Side-chain requirements of a nanobody against a FeoA domain protein

A histidine, able both to pack and to hydrogen-bond, marked the nanobody's site on the target, a FeoA domain protein. It lay on a largely hydrophobic stretch of strands bordered by charged residues. All structures and outcomes here were computed, and none was checked by experiment.

Target sequence: MHKEAALSSLSEGGKGSIKSISADGPMRDRLRSLGLIEGCTVECLHKGPSGGIAAYLICGAVIAIRREDADKIIAEICDESQISP

Starting nanobody: QVQLQESGGGLVQAGGSLRLSCAASGRTSSILTMGWFRQAPGKEREFVATVNWSSGRPVYADFVKGRFTLSRDNAKNMVYLQMNSLKPEDTAVYYCGAIDYDDDYGDGRPKQYWGQGTQVTVSS

Co-folded model of the target and the binder:
């Protein structure tokens, strides 16, 4: 039913919750200061034209995250059809 | 470098309609998404709707489905929120928000911009 995948793997409209953040210390601190904590709901709203950046709805806030950072955020995803390869 | 200006708020009876507008000015060539949030008294700001600027694809919060329609005019850098079947619980300050993926300021981080908000009040 539930699957863990990188936040960057969500397609537009994909939903889940933040499970863990494995980014390095400075990036982790920045994300937490923006309100990204374990258990926060997440939805991928839009991806940029090149795929290098996307906007996410995380605990009610819209936050843009570069792909390289989103690769290091693990989300629990309820619907596997929302994961892109 | 992006400025956002909302308009179209006001007082309306339950069941009525309003159309909100948001104009973006300044450096708008790299907007990723643009849309609407709202904040009711005593509550956290919550997502209403956004549009992917390149594709035109909108995303709506679950509570909006069927009542609000988001549209855009790329030539004018405008986003519109048509709000129908308004309820008293829709009363809030509505904020236009935009996210820019250009990193001209040198750190590669996207920039997020907010307007000043427009009040929507729905009376019963």
């Amino acid at each position: 039913m539930h699957k863990e995948a990188a936040l960057s793997s969500l397609s537009e409209g994909g939903k889940g919750s933040i499970k863990s953040i494995s980014a390095d210390g400075p990036m982790r601190d920045r994300l937490r200061s923006l309100g990204l904590i374990e258990g926060c709901t997440v939805e991928c709203l839009h991806k940029g034209p090149s795929g290098g950046i996307a906007a996410y709805l995380i605990c009610g806030a819209v936050i843009a995250i570069r792909r390289e950072d989103a690769d290091k955020i693990i989300a629990e995803i309820c619907d596997e059809s929302q994961i892109s390869p | 470098q992006v400025q956002l200006q909302e308009s179209g708020g006001g007082l309306v009876q339950a069941g009525g309609s309003l159309r909100l507008s948001c104009a973006a000015s300044g450096r708008t060539s790299s907007i990723l998404t643009m849309g609407w949030f709202r904040q009711a008294p005593g509550k956290e700001r919550e997502f209403v709707a956004t549009v992917n600027w390149s594709s035109g694809r909108p995303v709506y919060a679950d509570f909006v489905k069927g009542r609000f329609t988001l549209s855009r005019d790329n030539a004018k850098n405008m986003v519109y929120l048509q709000m129908n079947s308004l309820k008293p619980e829709d009363t809030a300050v509505y904020y236009c928000g935009a996210i820019d993926y250009d990193d001209d300021y040198g750190d590669g981080r996207p920039k997020q911009y907010w307007g000043q908000g427009t009040q929507v009040t729905v009376s019963s």

Numbering is sequential along each chain, not by an antibody scheme. The histidine, target H46, met binder T33 in CDR1 and T50, N52 and V59 in CDR2. The binder's framework residues F37 and F47 covered target V62, L45 and L57, while CDR3 reached target I53 and A64. Each candidate was made from, and compared with, the template: the best design so far.

1. L32→Q/D107→N/R109→E altered a CDR1 leucine resting on target A54 and A55, a CDR3 aspartate grazing target R66, and a CDR3 arginine without a steady partner. Predicted binding was about the same, and the template stayed. The pose shifted: Q32 left the alanines, while N107 hydrogen-bonded to target D69 and the R66 backbone, so gains may have offset losses.

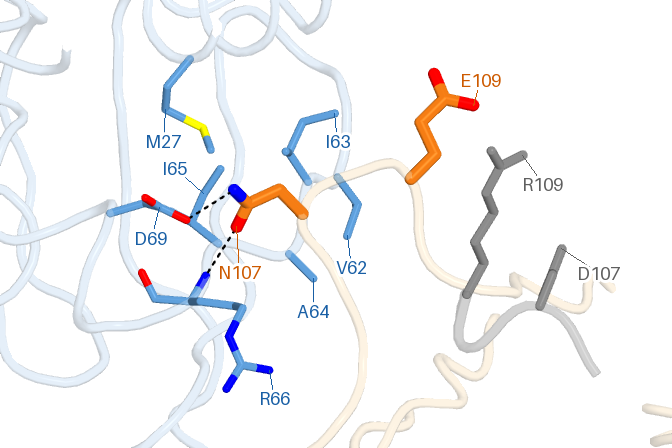
D107→N/R109→E near target V62, R66 and D69, with the old binder laid onto the new pose (old side chains gray, new ones orange, target residues blue). These views use one predicted model apiece and draw its polar contacts as dashes; a bond that most other predictions lack is treated as absent in the text.

2. T33→D/R57→S/P110→V replaced the binder's hydrogen-bond partner for target H46, its salt-bridge partner for target E12, and a CDR3 proline lying against target A64. The candidate was a far poorer predicted binder and could not be placed reliably. Losing arginine while adding aspartate may have been unfavorable near E12, although no change was isolated.

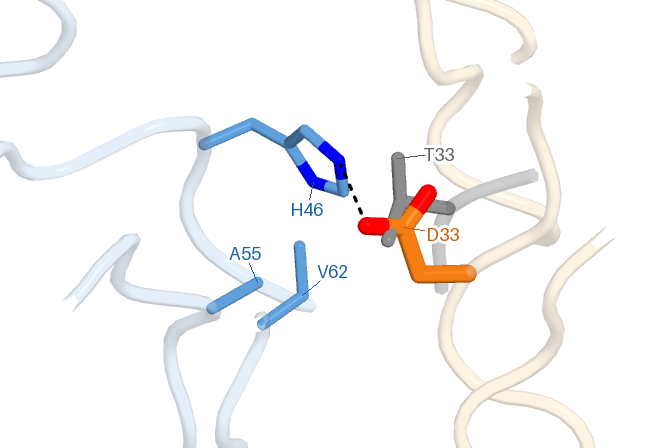
T33→D beside target H46, A55 and V62.

3. In N52→Q/V59→N/R109→F, the asparagine had hydrogen-bonded to target E12, H46 and the K47 backbone, the valine had covered target L45 and H46, and the arginine had no lasting contact. This combination underperformed in silico, leaving the pose uncertain. Glutamine's extra length may have misaligned the hydrogen bonds, or the hydrophobic valine may have been missed.

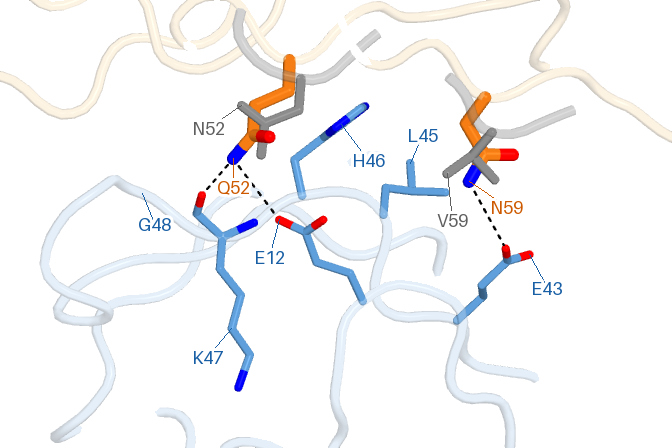
N52→Q/V59→N with target E12, L45, H46 and K47.

4. L32→E put a carboxylate where leucine had met target A54 and A55. The change was expected to reduce affinity. No dependable pose emerged, but burying a charge against alanine methyl groups would plausibly cost hydration without offering anything in return.

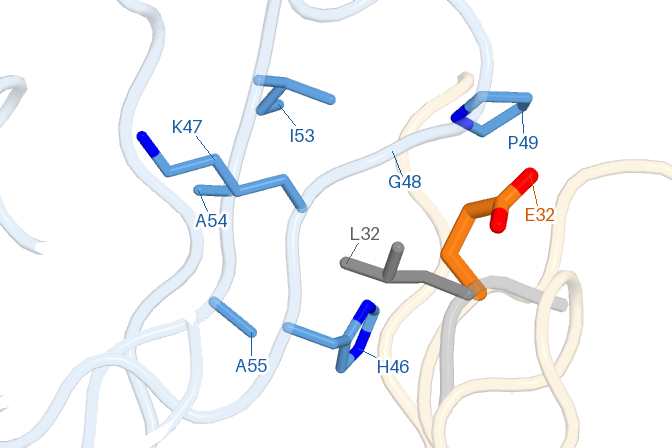
L32→E near target I53, A54 and A55.

5. L32→V/R109→E/P110→R shortened the leucine on target A54 and A55, reversed an unpartnered charge, and replaced the proline on target A64. The candidate was predicted to bind much more weakly, and its placement was unresolved. Valine may have fallen short of the alanines, and arginine may have suited A64 poorly.

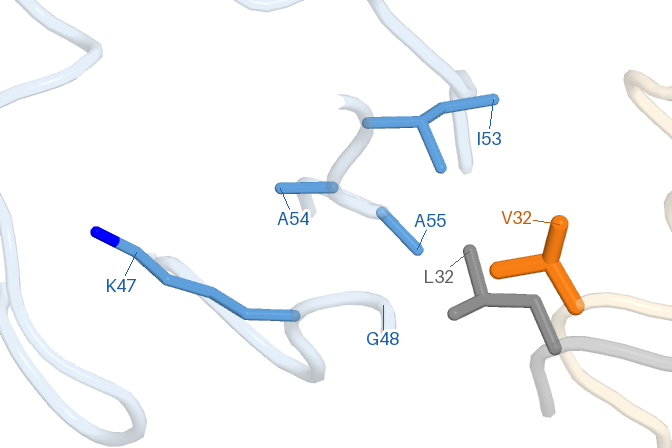
L32→V beside target I53, A54 and A55.

6. L32→V/T50→V/R57→L combined the same shortening at target A54 and A55 with removal of a hydroxyl bonded to target H46 and a charge paired with target E12. It was predicted to bind worse, with no clear pose. Aliphatic side chains cannot supply either polar interaction, a possible cause that was inseparable from the leucine change.

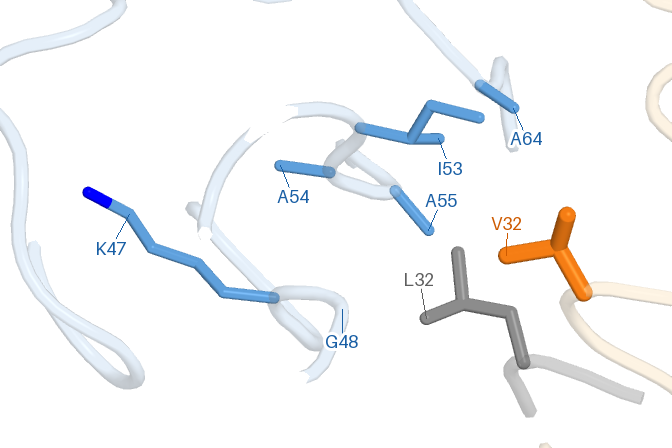
L32→V with target A54, A55 and A64.

7. I99→L moved the branch point of a CDR3 side chain lying on target V62. Expected affinity hardly differed, and isoleucine was retained. Leucine touched target V62, I63 and A64, but hydrogen bonds from binder T33 to target H46 and binder Q112 to the target V62 backbone disappeared, perhaps cancelling the broader packing.

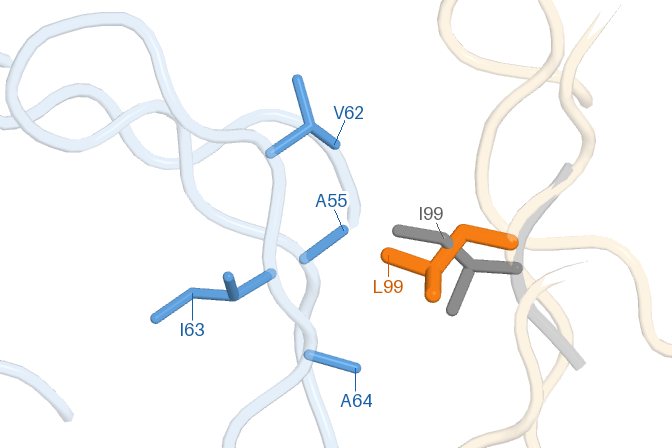
I99→L near target V62, I63 and A64.

8. V51→H introduced an imidazole at a CDR2 position that only brushed target H46. The result was a poorer predicted binder without a trustworthy pose. So slight a contact did not explain the loss; valine may instead have supported the neighboring binder residues T50 and N52.

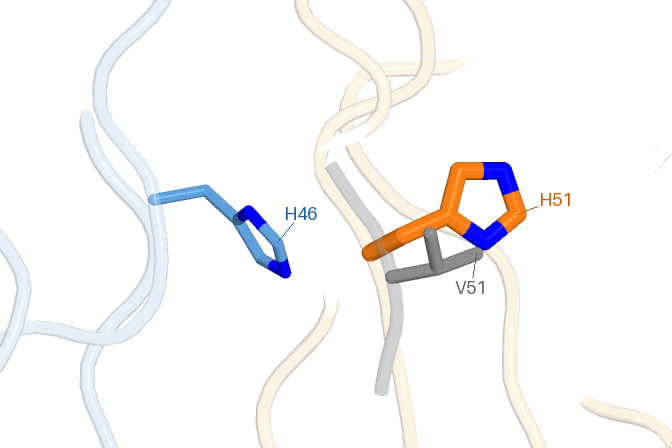
V51→H beside target H46.

9. V59→N, now alone, placed an amide where valine had covered target L45 and H46. It was predicted to bind more weakly. Although the complex could not be modelled with confidence, the result suggested that L45 favored a nonpolar neighbor, consistent with candidate 3.

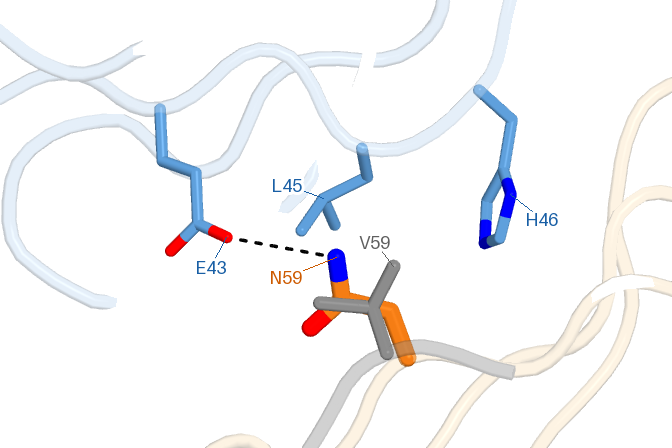
V59→N near target E43, L45 and H46.

10. V51→P exchanged the valine at the fringe of target H46 for proline. This candidate underperformed in silico and had no settled placement. Proline restricts the backbone and lacks an amide hydrogen, so it may, like histidine, have disturbed the shape of CDR2.

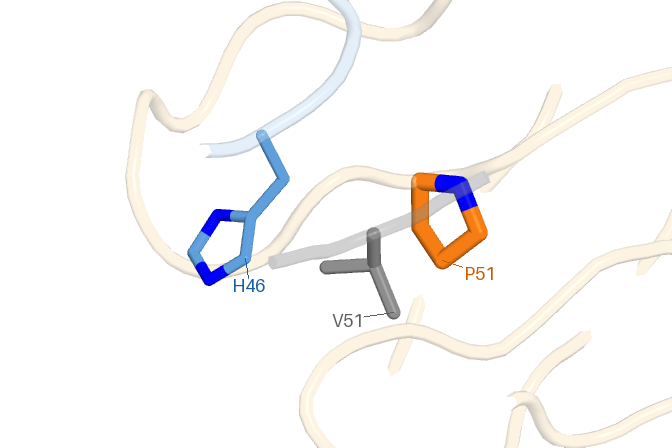
V51→P beside target H46.

11. Y101→F removed the hydroxyl from a CDR3 ring resting on target P49 and I53. Predicted binding was essentially unchanged, so the template stood. Phenylalanine preserved both contacts, suggesting that the hydroxyl was dispensable. Among shifts elsewhere, the binder's G108 backbone gained a hydrogen bond to target R66, while T33 lost its bond to target H46.

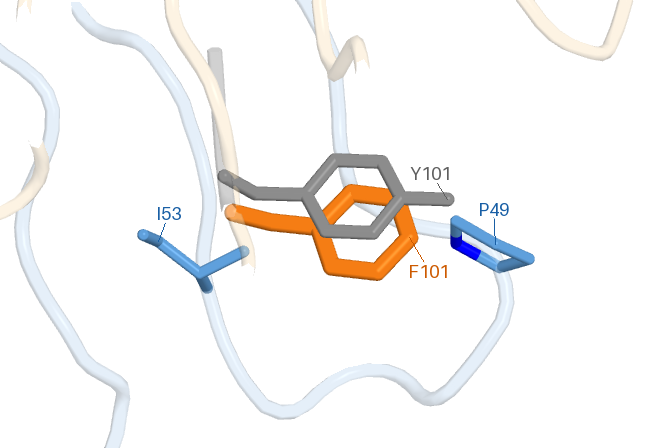
Y101→F with target P49 and I53.

12. D107→V made the CDR3 residue grazing target R66 hydrophobic and branched. The change was expected to reduce affinity, and the pose became uncertain. The marginal original contact offered little explanation, though valine might have altered the loop's preferred conformation.

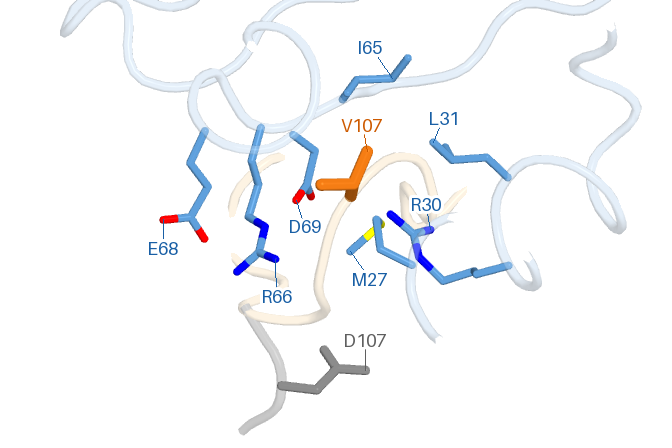
D107→V, laid onto the earlier design's pose, near target R30, R66 and D69.

13. V51→T/N52→D/R57→G altered the valine skimming target H46, the asparagine bonded to target E12, H46 and K47, and the arginine paired with E12. The candidate was predicted to bind far worse and yielded no credible pose. Adding an acid near E12 while removing its positive partner probably created repulsion, though individual contributions remained unknown.

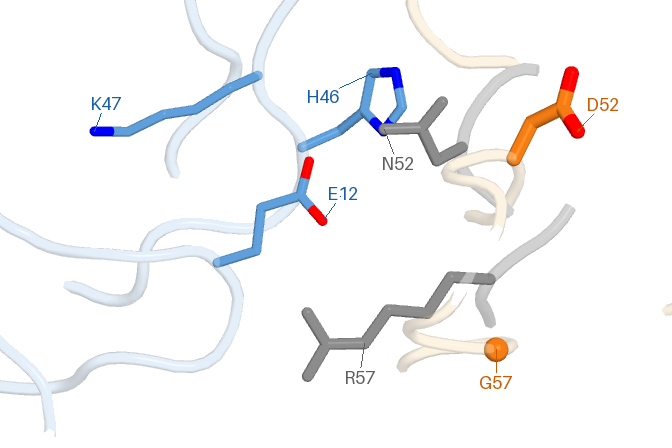
N52→D/R57→G near target E12, H46 and K47.

14. P110→I substituted a larger aliphatic residue for the proline on target A64. It performed comparably in silico and was not adopted. Isoleucine reached target I53 as well as A64, but binder I99 and Q112 lost their contacts with target V62, apparently an even exchange.

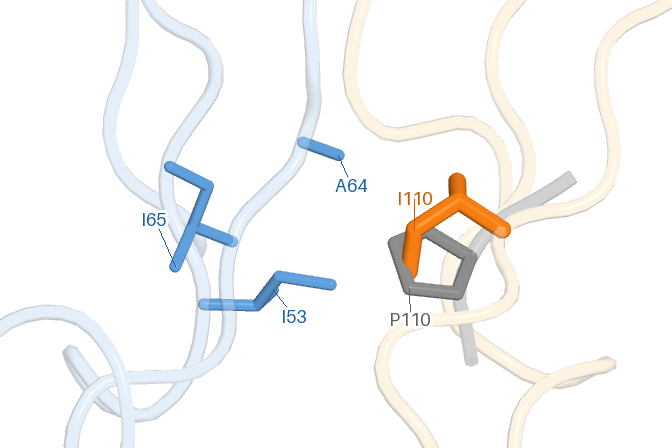
P110→I beside target I53, A64 and I65.

15. T33→V swapped a hydroxyl for a methyl in the CDR1 residue that both touched and hydrogen-bonded to target H46. The candidate was predicted to bind more tightly and became the template. Valine still lay against H46, and the binder's T50 backbone gained a hydrogen bond to that histidine. Binder L32 and S54 also reached target I53 and P49, respectively, although I99 left target V62. The threonine's bond was apparently expendable, and a nonpolar group of similar shape may have seated the loops better.

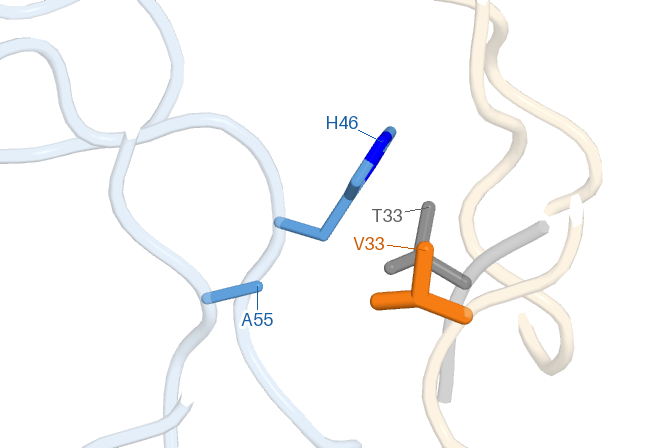
T33→V with target H46 and A55.

16. D107→F placed an aromatic ring at a CDR3 position that had no steady target contact in the new template. It was a poorer predicted binder and was discarded. The ring only grazed target R30, binder I99 moved from target A64 to V62, and binder D62 paired with target K15. Phenylalanine may have found too little surface to bury itself against.

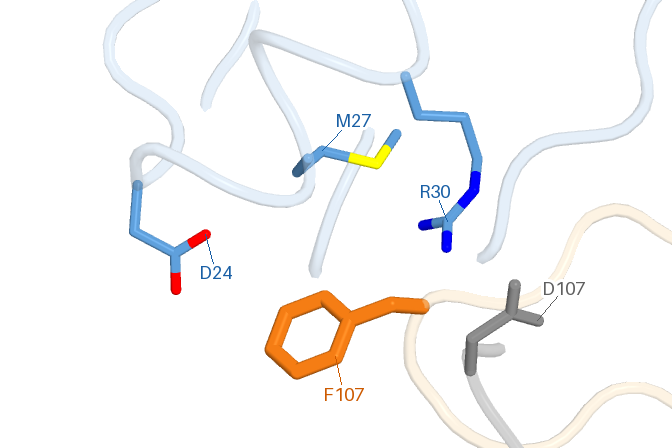
D107→F near target D24, M27 and R30.

17. Y101→D/Y105→F/D107→F changed the CDR3 tyrosine lying on target I53 and two loop residues without lasting target contacts. The combination outperformed the template in silico, and all three changes were carried forward. D101 still touched I53 and neither phenylalanine found a steady partner, so these contacts did not explain the gain. Since D107→F alone had been unfavorable, the benefit presumably depended on one or both accompanying changes, perhaps through attraction between binder D101 and target R66.

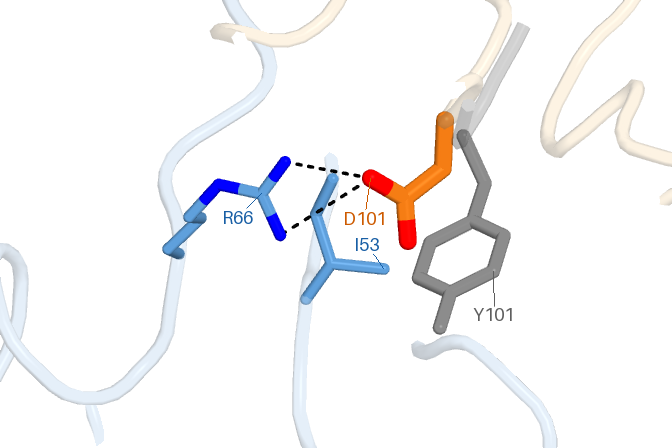
Y101→D with target I53 and R66.

18. L32→F enlarged the CDR1 leucine, which by then rested on target I53. The change was expected to enhance affinity and entered the template. The ring spread across target H46, K47, G48, I53, A54 and A55. Glycine and alanines probably left a shallow hollow that a broad, flat hydrophobe filled more completely than leucine. This fitted the poor showing of glutamate and the valine-containing candidates; glutamine had been tolerated, but with other changes and a shifted pose.

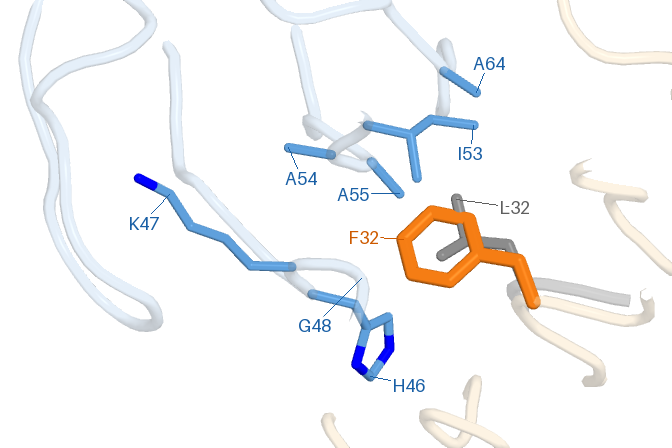
L32→F among target H46, K47, G48, I53, A54 and A55.

19. N52→H/R57→K/G108→W replaced the asparagine bonded to target E12 and the K47 backbone, the arginine engaging target E12 and the L45 backbone, and a CDR3 glycine whose backbone bonded to target R66. The candidate was predicted to bind more weakly and was set aside. Histidine kept only the packing against target H46, lysine kept only the salt bridge, and binder S54 left target P49. Tryptophan met target M27, R30 and D69 but lost the R66 bond. The added bulk apparently failed to repay the missing hydrogen bonds.

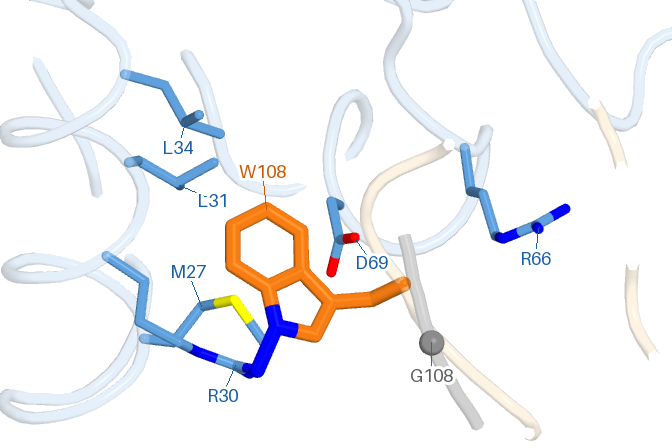
G108→W near target M27, R30, R66 and D69.

The best design overall was candidate 18, carrying L32→F/T33→V/Y101→D/Y105→F/D107→F. It was predicted to bind far better than the starting nanobody, although its modelled interface was only moderately confident.

Final sequence: QVQLQESGGGLVQAGGSLRLSCAASGRTSSIFVMGWFRQAPGKEREFVATVNWSSGRPVYADFVKGRFTLSRDNAKNMVYLQMNSLKPEDTAVYYCGAIDDDDDFGFGRPKQYWGQGTQVTVSS

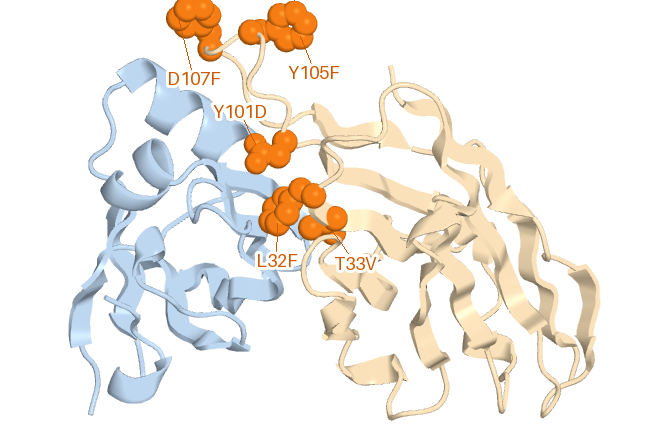
The final complex, with the target pale blue, the binder pale orange and side chains differing from the start as orange spheres.

Taken together, the predictions favored a binder that surrounded target H46 with nonpolar packing and well-placed hydrogen bonds. The clearest evidence, from single changes, supported an aromatic ring at binder position 32, a small hydrophobe at 33, and retention of valine at 51 and 59. In CDR2, T50 bonded to target H46, while N52 and R57 tied target E12 and the nearby backbone to the binder. A hydroxyl, a short amide and an arginine appeared to suit these positions, though they were varied only in combinations.

Beyond this center, binder F37 and F47, never varied, covered the hydrophobic strands, and positions 99 and 110 tolerated leucine and isoleucine, respectively, near target A64. Binder D101 and D103 formed salt bridges with target R66 in the final model, suggesting a place for acidic side chains. The predictions disfavored an acid at binder position 32, a polar amide at 59, histidine or proline at 51, hydrophobic changes at 107 made alone, and combinations that stripped CDR2 of its polar contacts around target E12.